# Designing a minibinder for a RidA family protein

The target is a RidA family protein from Alphaproteobacteria.

Target sequence: MIRRFPGNRTGRCGAVVHNGLVYAVATDTSSANGIEMQTRKALAELESQLAEAGSGKSGLLQATVYLRNMDDKAAMDAVWCDWIGCQDNWPQRACVGTDLAGNDLIEIVVTAAVLD

Starting binder sequence: GRITILLVRRDGRLYILIGAGDPDIPAASRLARALKRIYRAQGVDVRVVQSDNPNPRALRRAFEAILARQARRRR

In silico complex, binder last:
């Protein structure tokens, strides 16, 4: 009953589905300059992963947003709020500052419900 | 506002857990940097985990999530 959707990295999937739940992680692998563009690209990747898994932003349950620099939270939030849209899509969310790999300024980890 | 600080020793490191809501995030970030500098000057292997939630339980959950994430990333 576990469904696995390929990603671009050895040793991990783009998304996993089990018991009607989607587990996904997204970053901006292009290393765009600045938090605004990296957030847009991470959210675009996330949206693609959710769609492949039979979900979407309206299925989001919980998100954890990891930032390299918490001083970027306001700028990240502007992009997030524009993307997430109406209240029916709003997940529970935490934002946490921690070191991230390479040039990543943001990493988004989510659980979503399959919408089908 | 409210800034929550918890100190946790794990795996030979000192973790400074700092939680603050949006209006207080810049102050929390400055405090985190100052504390990190102070402990490193004493030779302590210190890390900071910062959350946008000042609730101590939420801050501990963020800490445990970071540790689990690091354990899964073996590179």
């Amino acid at each position: 009953m576990i469904r696995r959707f390929p990603g671009n990295r050895t040793g991990r999937c783009g998304a996993v589905v089990h018991n009607g739940l989607v587990y996904a992680v997204a970053t901006d692998t292009s290393s765009a300059n600045g938090i605004e563009m990296q957030t847009r690209k991470a959210l675009a990747e996330l949206e693609s992963q959710l769609a492949e898994a039979g979900s979407g932003k309206s299925g989001l349950l919980q998100a954890t947003v990891y930032l390299r620099n918490m001083d970027d939270k306001a700028a990240m939030d502007a992009v997030w709020c524009d993307w997430i849209g109406c209240q029916d899509n709003w997940p529970q969310r935490a934002c946490v500052g921690t070191d991230l790999a390479g040039n990543d300024l943001i990493e988004i980890v989510v659980t979503a419900a399959v919408l089908d | 506002g409210r800034i929550t600080i918890l100190l946790v020793r794990r795996d030979g490191r000192l973790y400074i857990l700092i939680g603050a809501g949006d209006p207080d995030i810049p102050a929390a970030s400055r405090l985190a940097r100052a504390l990190k500098r102070i402990y490193r000057a004493q030779g302590v292997d210190v890390r900071v985990v910062q959350s946008d939630n000042p609730n101590p339980r939420a801050l501990r959950r963020a800490f445990e999530a970071i540790l689990a994430r690091q354990a899964r990333r073996r590179r």

All structures here, and all verdicts on whether a swap strengthens, weakens or maintains binding, come from computation rather than measurement.

## I25S/A62N

What happens when Ile25 in the binder's first helix and Ala62 in its second become polar? Computed binding goes down, and the mutant has no reliable placement. Ile25 rests against the target's Met70 and Lys73, and Ala62 against its Val96, so either swap may spoil a nonpolar contact.

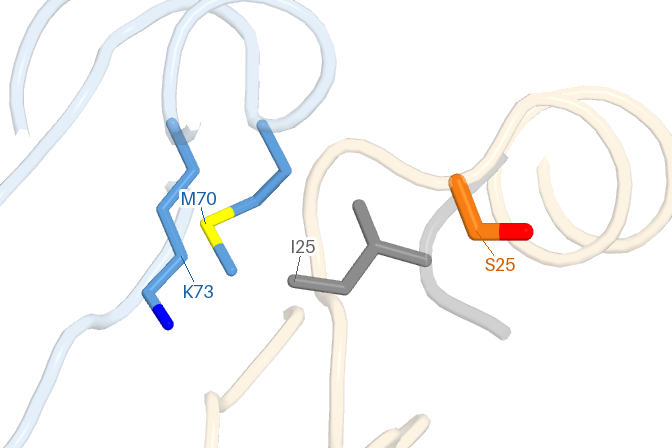
I25S overlaid on the earlier pose near Met70 and Lys73, with the old side chain gray, the new orange and target residues blue. Only one of the repeated predictions is pictured each time, with dashes for its possible hydrogen bonds; the text counts only contacts that most of the models share.

## D52P/I66V

How does the binder take proline at loop position 52 and valine at second-helix position 66? The pair ranks worse, leaving the pose uncertain. Asp52 forms a salt bridge with the target's Lys73 and hydrogen bonds to its Cys95 backbone. Proline has neither a charge nor an amide hydrogen, making it a suspect, though Ile66's contacts with target Tyr66, Val96 and Thr98 are also at stake.

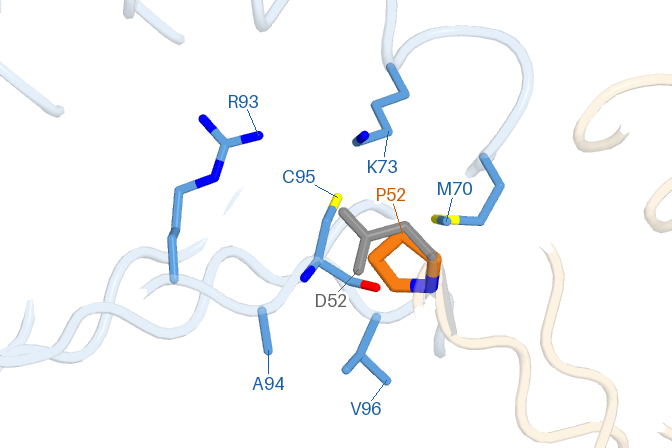
D52P overlaid on the earlier pose, near Lys73 and Cys95.

## I5V/Q50R

What about valine in the binder's first strand and arginine in its third? Predicted binding is improved, and this mutant becomes the working design. Arg50 keeps glutamine's contact with target Met70 and its backbone hydrogen bond to Gly97, and now packs against Gly97 too. Position 5 has no lasting target contact either way, while binder Arg33 loses its salt bridge to Asp71. The added packing may explain the gain, but neither swap is tested alone.

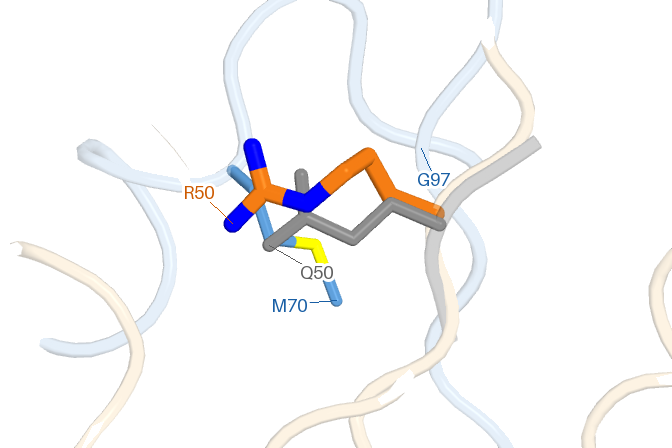
Q50R beside the target's Met70 and Gly97.

## R50Y/A62L

What do tyrosine at binder position 50 and leucine at 62 do? They are predicted to destabilize the complex severely, and no dependable pose emerges. A rigid ring may fit poorly where Arg50 lies along the target's Met70 and Gly97, or leucine may crowd its Val96.

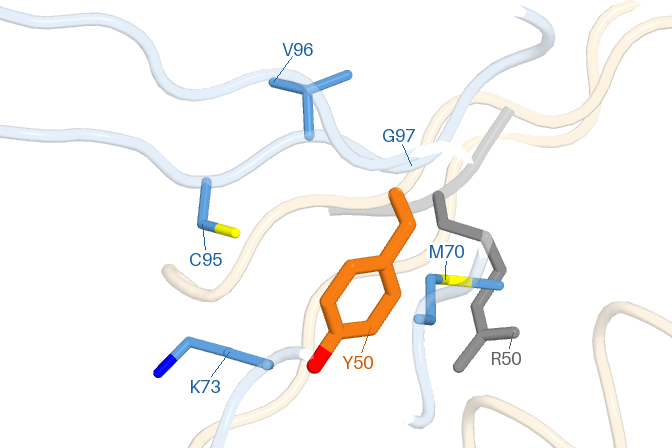
R50Y with Met70, Gly97 and neighboring target residues.

## I25Y/R50G

Suppose binder Ile25 grows to tyrosine while Arg50 shrinks to glycine? Computed binding drops sharply, and the binder cannot be placed with confidence. Both original residues cover the target's Met70. Glycine removes side-chain packing and tends to loosen a strand, while tyrosine may be too large for isoleucine's place.

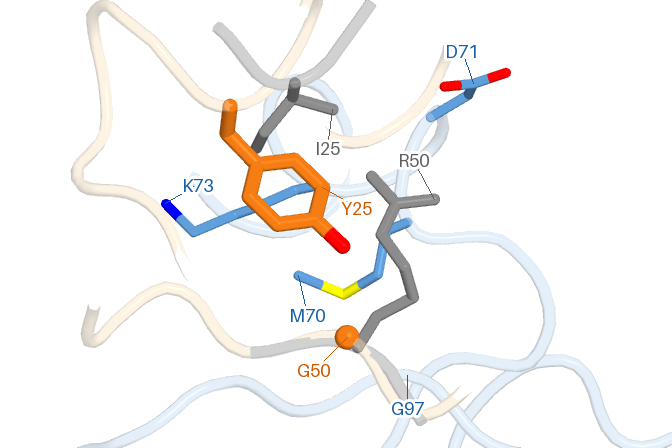
R50G and I25Y around Met70, Asp71, Lys73 and Gly97.

## A62W

What does tryptophan alone do at binder position 62? It is predicted to be very harmful, with no trustworthy pose. Alanine's single methyl group already reaches the target's Val96, so a double ring probably has no room. That fits the earlier setbacks involving asparagine and leucine here.

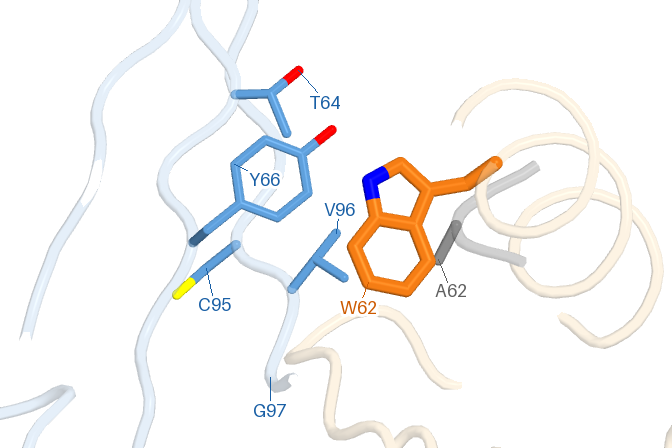
A62W overlaid on the earlier pose, near Tyr66 and Val96.

## R33F

How does phenylalanine compare with Arg33 in the binder's first helix? Predicted binding is reduced. In the working design, arginine only grazes the target's Asp71, and phenylalanine finds no steady partner. So slight a contact explains little, although a positive charge may still be useful near that acid.

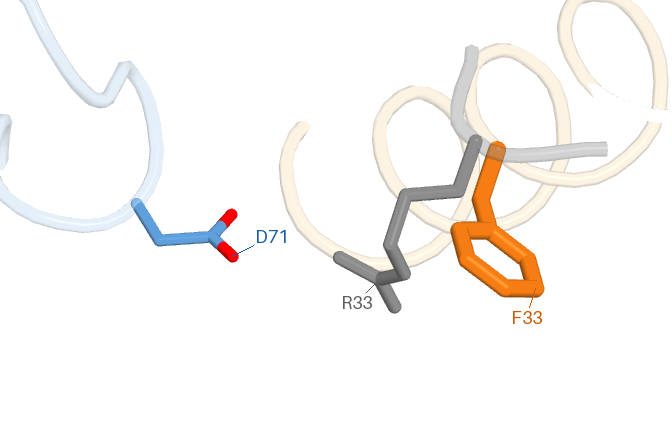
R33F near the target's Asp71.

## S51D/R69F

What follows from aspartate at 51 in the binder's third strand and phenylalanine at 69 in its second helix? The mutant ranks far worse and lacks a convincing pose. Arg69 lies against the target's Tyr66 and forms a salt bridge with Glu107, which phenylalanine cannot do. Ser51 only brushes target Met70 and Cys95, but a charge beside them could also be costly.

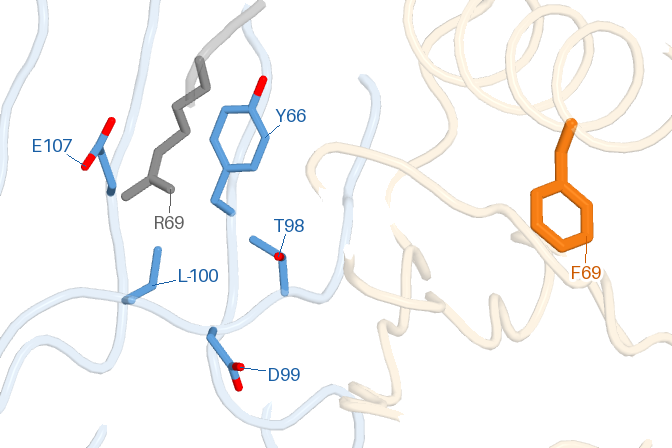
R69F overlaid on the earlier pose, near Tyr66 and Glu107.

## I18A/R50V

What if the binder's strand residues Ile18 and Arg50 both get smaller? Computed binding falls steeply, and the pose becomes unreliable. Valine may be too short to reproduce arginine's packing on target Met70 and Gly97. Ile18 makes no steady target contact, so any cost there probably comes through the binder's own fold.

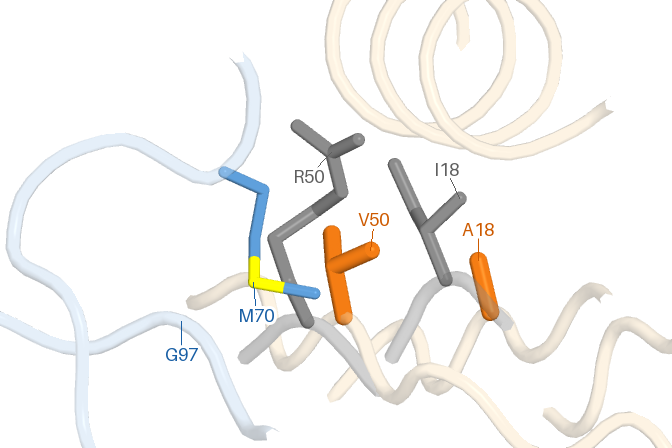
R50V and I18A, shown with Met70 and Gly97.

## R73Y

What does tyrosine do in place of Arg73, late in the binder's second helix? Predicted binding is essentially unchanged, and the working design keeps arginine. Arg73 pairs with the target's Glu107 but sits near its like-charged Arg12. Tyrosine gives up both the attraction and the repulsion and packs against Arg12, apparently an even trade.

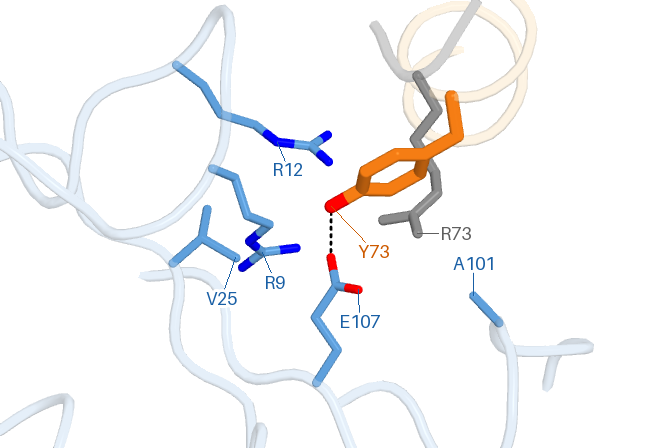
R73Y among target residues including Arg9, Arg12 and Glu107.

## V48I/R73E

How does reversing that charge play out, alongside isoleucine at 48 in the binder's third strand? The pair is predicted to be harmless but brings no clear gain, and is not kept. Glu73 forms a salt bridge with target Arg12 while approaching the like-charged Glu107, mirroring arginine's compromise. Ile48 adds only a faint touch on target Gly97.

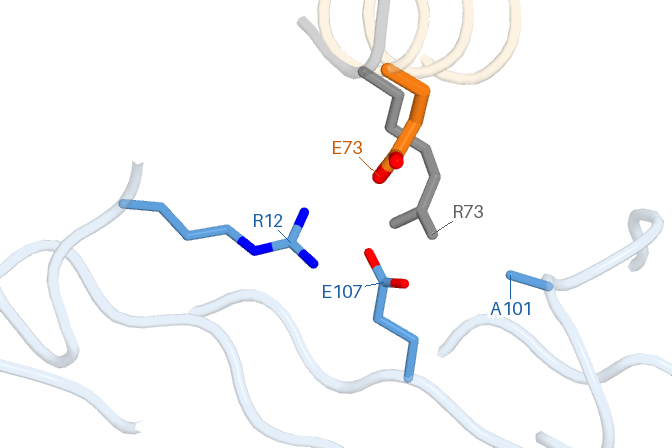
R73E with the target's Arg12, Ala101 and Glu107.

## I66V

What does valine at binder position 66 do by itself? Computed binding goes up substantially, and the mutant becomes the working design. Isoleucine packs against the target's Tyr66, Val96 and Thr98, whereas valine keeps only Thr98. Lost contacts alone cannot explain a gain; perhaps removing one carbon lets the helix settle more comfortably. The result also points toward proline as the trouble in D52P/I66V.

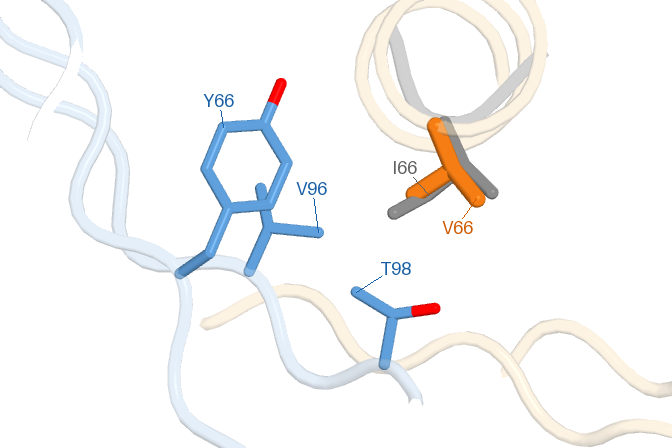
I66V facing the target's Tyr66, Val96 and Thr98.

## R50N/D52T

What happens with neutral polar residues at binder positions 50 and 52? They are predicted to destabilize the complex greatly, leaving no credible pose. Arg50 and Asp52 hold the target's strand through backbone hydrogen bonds at Gly97 and Cys95. Asparagine offers less packing than arginine, and threonine cannot form the salt bridge to target Lys73, so both anchors may suffer.

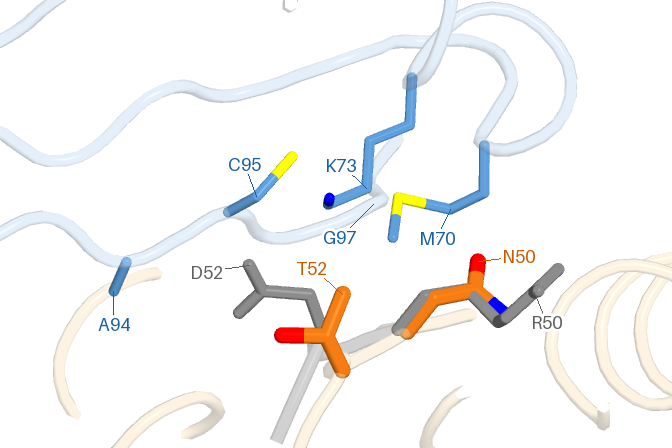
D52T and R50N near Met70, Lys73, Cys95 and Gly97.

## D22Q/S51Q

How does glutamine serve at both 22, in the binder's first helix, and 51? Predicted binding is much reduced, and the placement is uncertain. Losing Asp22 removes a repulsion from the target's Asp77, but also a salt bridge to its Lys73, which may matter more. Alternatively, glutamine may crowd the spot where Ser51 skims target Met70 and Cys95.

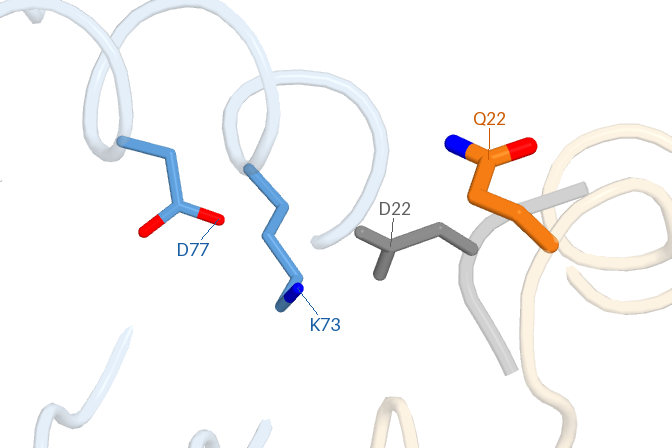
D22Q overlaid on the earlier pose, near Lys73 and Asp77.

## R50I

What does isoleucine alone do at binder position 50? It ranks worse. It retains the contact with target Met70 and the backbone hydrogen bond to Gly97, but loses arginine's packing against Gly97. Arginine's length and flexibility seem to count for more here than being hydrophobic.

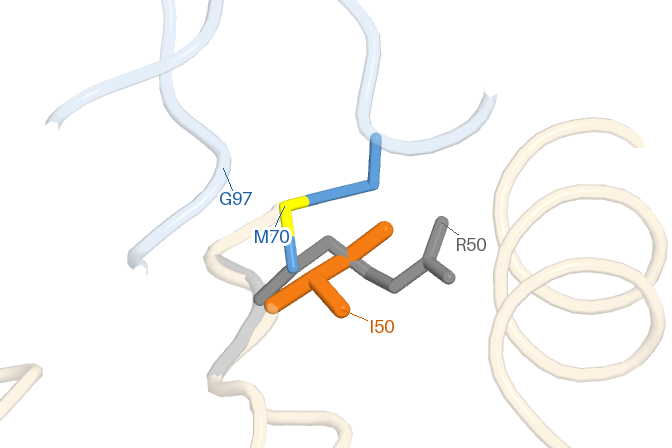
R50I beside the target's Met70 and Gly97.

## A65F/V66L

What comes of enlarging two neighbors in the binder's second helix? Computed binding goes down a long way. Leu66 adds packing on the target's Tyr66 while keeping Thr98, but Phe65 only brushes Thr64 and, like alanine, Tyr66. Binder Ala62 meanwhile loses its contact with Val96, suggesting that the extra bulk props the helix away from the target.

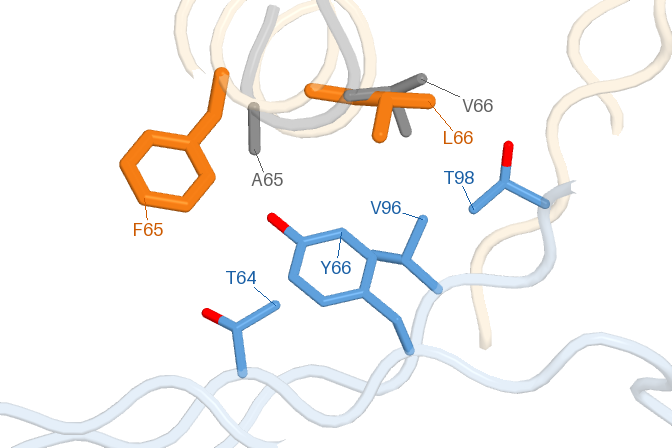
V66L and A65F facing Thr64, Tyr66, Val96 and Thr98.

## R50Q/A65S

What if binder position 50 returns to glutamine while Ala65 becomes serine? Predicted binding stays about level, and the working design stands. Gln50 keeps the contact with target Met70 and the backbone bond to Gly97, but stops packing against Gly97. Ser65 hydrogen bonds to the target's Tyr66, which alanine scarcely reaches. A loss and a gain may be canceling.

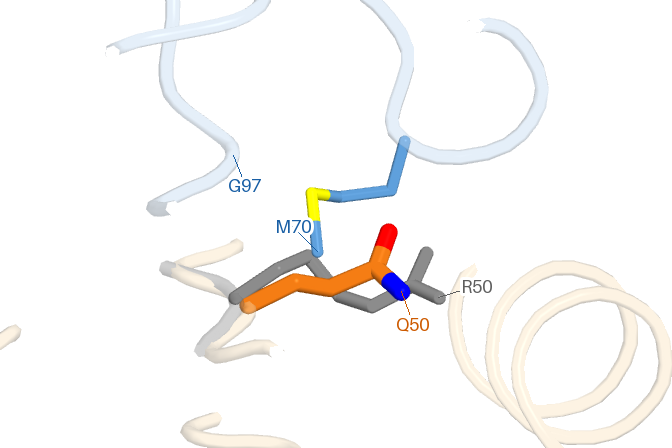
R50Q beside the target's Met70 and Gly97.

## V49H/R73M

How do histidine at 49 in the binder's third strand and methionine at 73 fare? Together they are predicted to be very harmful, with no settled pose. Methionine gives up the salt bridge to target Glu107 and the repulsion from Arg9 and Arg12. Since position 73 tolerated earlier swaps, suspicion leans toward histidine, which may disturb the strand where Val49 lightly touches target Val96 and Gly97.

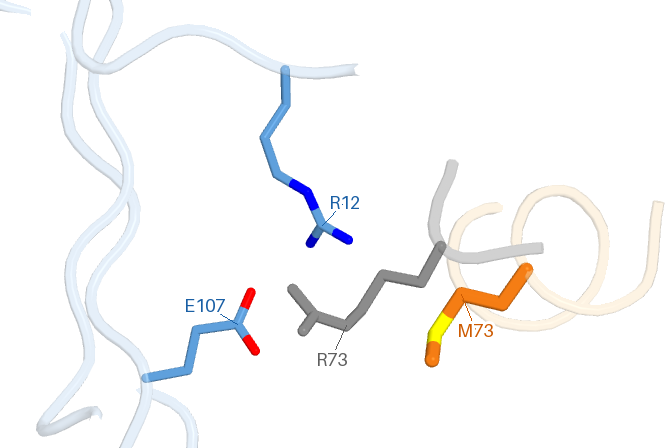
R73M near the target's Arg12 and Glu107.

## L31I/A65S

What does Ser65 do when paired with isoleucine at 31 in the binder's first helix? The pair is predicted to be helpful, and both swaps enter the working design. Serine again turns alanine's glancing contact with target Tyr66 into a hydrogen bond, this time with Arg50 in place. That bond is a plausible source of the gain, although position 31, without a steady target contact before or after, could act through the fold.

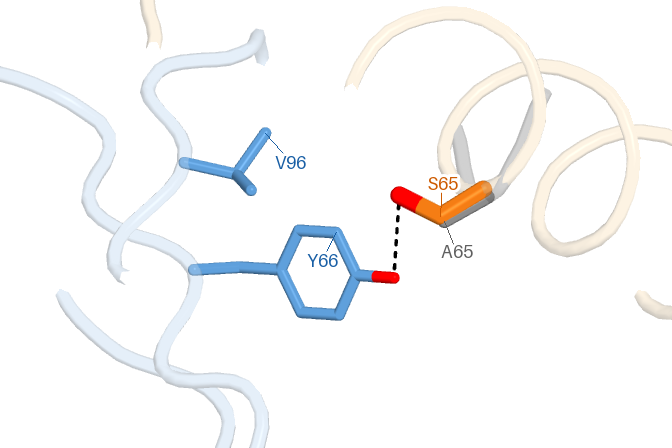
A65S near the target's Tyr66 and Val96.

## The resulting design

The best design overall carries I5V/L31I/Q50R/A65S/I66V. It ranks far better than the starting binder, and its interface is predicted with confidence.

Final sequence: GRITVLLVRRDGRLYILIGAGDPDIPAASRIARALKRIYRAQGVDVRVVRSDNPNPRALRRAFESVLARQARRRR

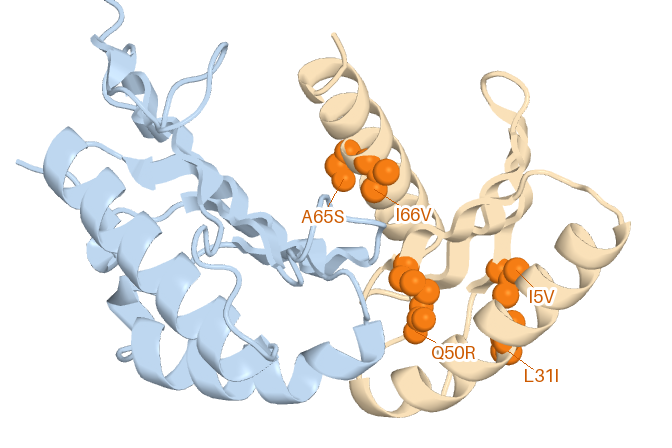
The whole final complex, with the target pale blue, the binder pale orange and side chains that differ from the start as orange spheres.

## What this target wants from a binder

The predictions favor a binder that hydrogen bonds to the backbone of the target's strand at Cys95 and Gly97. Binder Asp52 and Arg50 supply those bonds, with arginine's long side chain covering Met70 and Gly97; isoleucine there does less well. On the target's neighboring helix, the modelled complex has binder Ile25 against Met70 and Lys73, Ser29 hydrogen bonding to Asp71, and the acids Asp22 and Asp52 pairing with Lys73. Arg33 is preferred to phenylalanine despite its marginal contact.

Along the binder's second helix, the predictions favor small side chains: Ala62 against the target's Val96, Val66 against Thr98, and probably Ser65 with its hydroxyl reaching Tyr66. Binder Arg69 adds packing on that tyrosine and a salt bridge to Glu107. Binder position 73, between opposite target charges, accepts arginine, tyrosine or glutamate.

The main thing to avoid is bulk at binder positions 62, 65 and 66. Removing the charges at 22, 52 or 69, or replacing Ile25, Val49 or Ser51, also looks risky in the predictions, though that evidence comes only from paired swaps.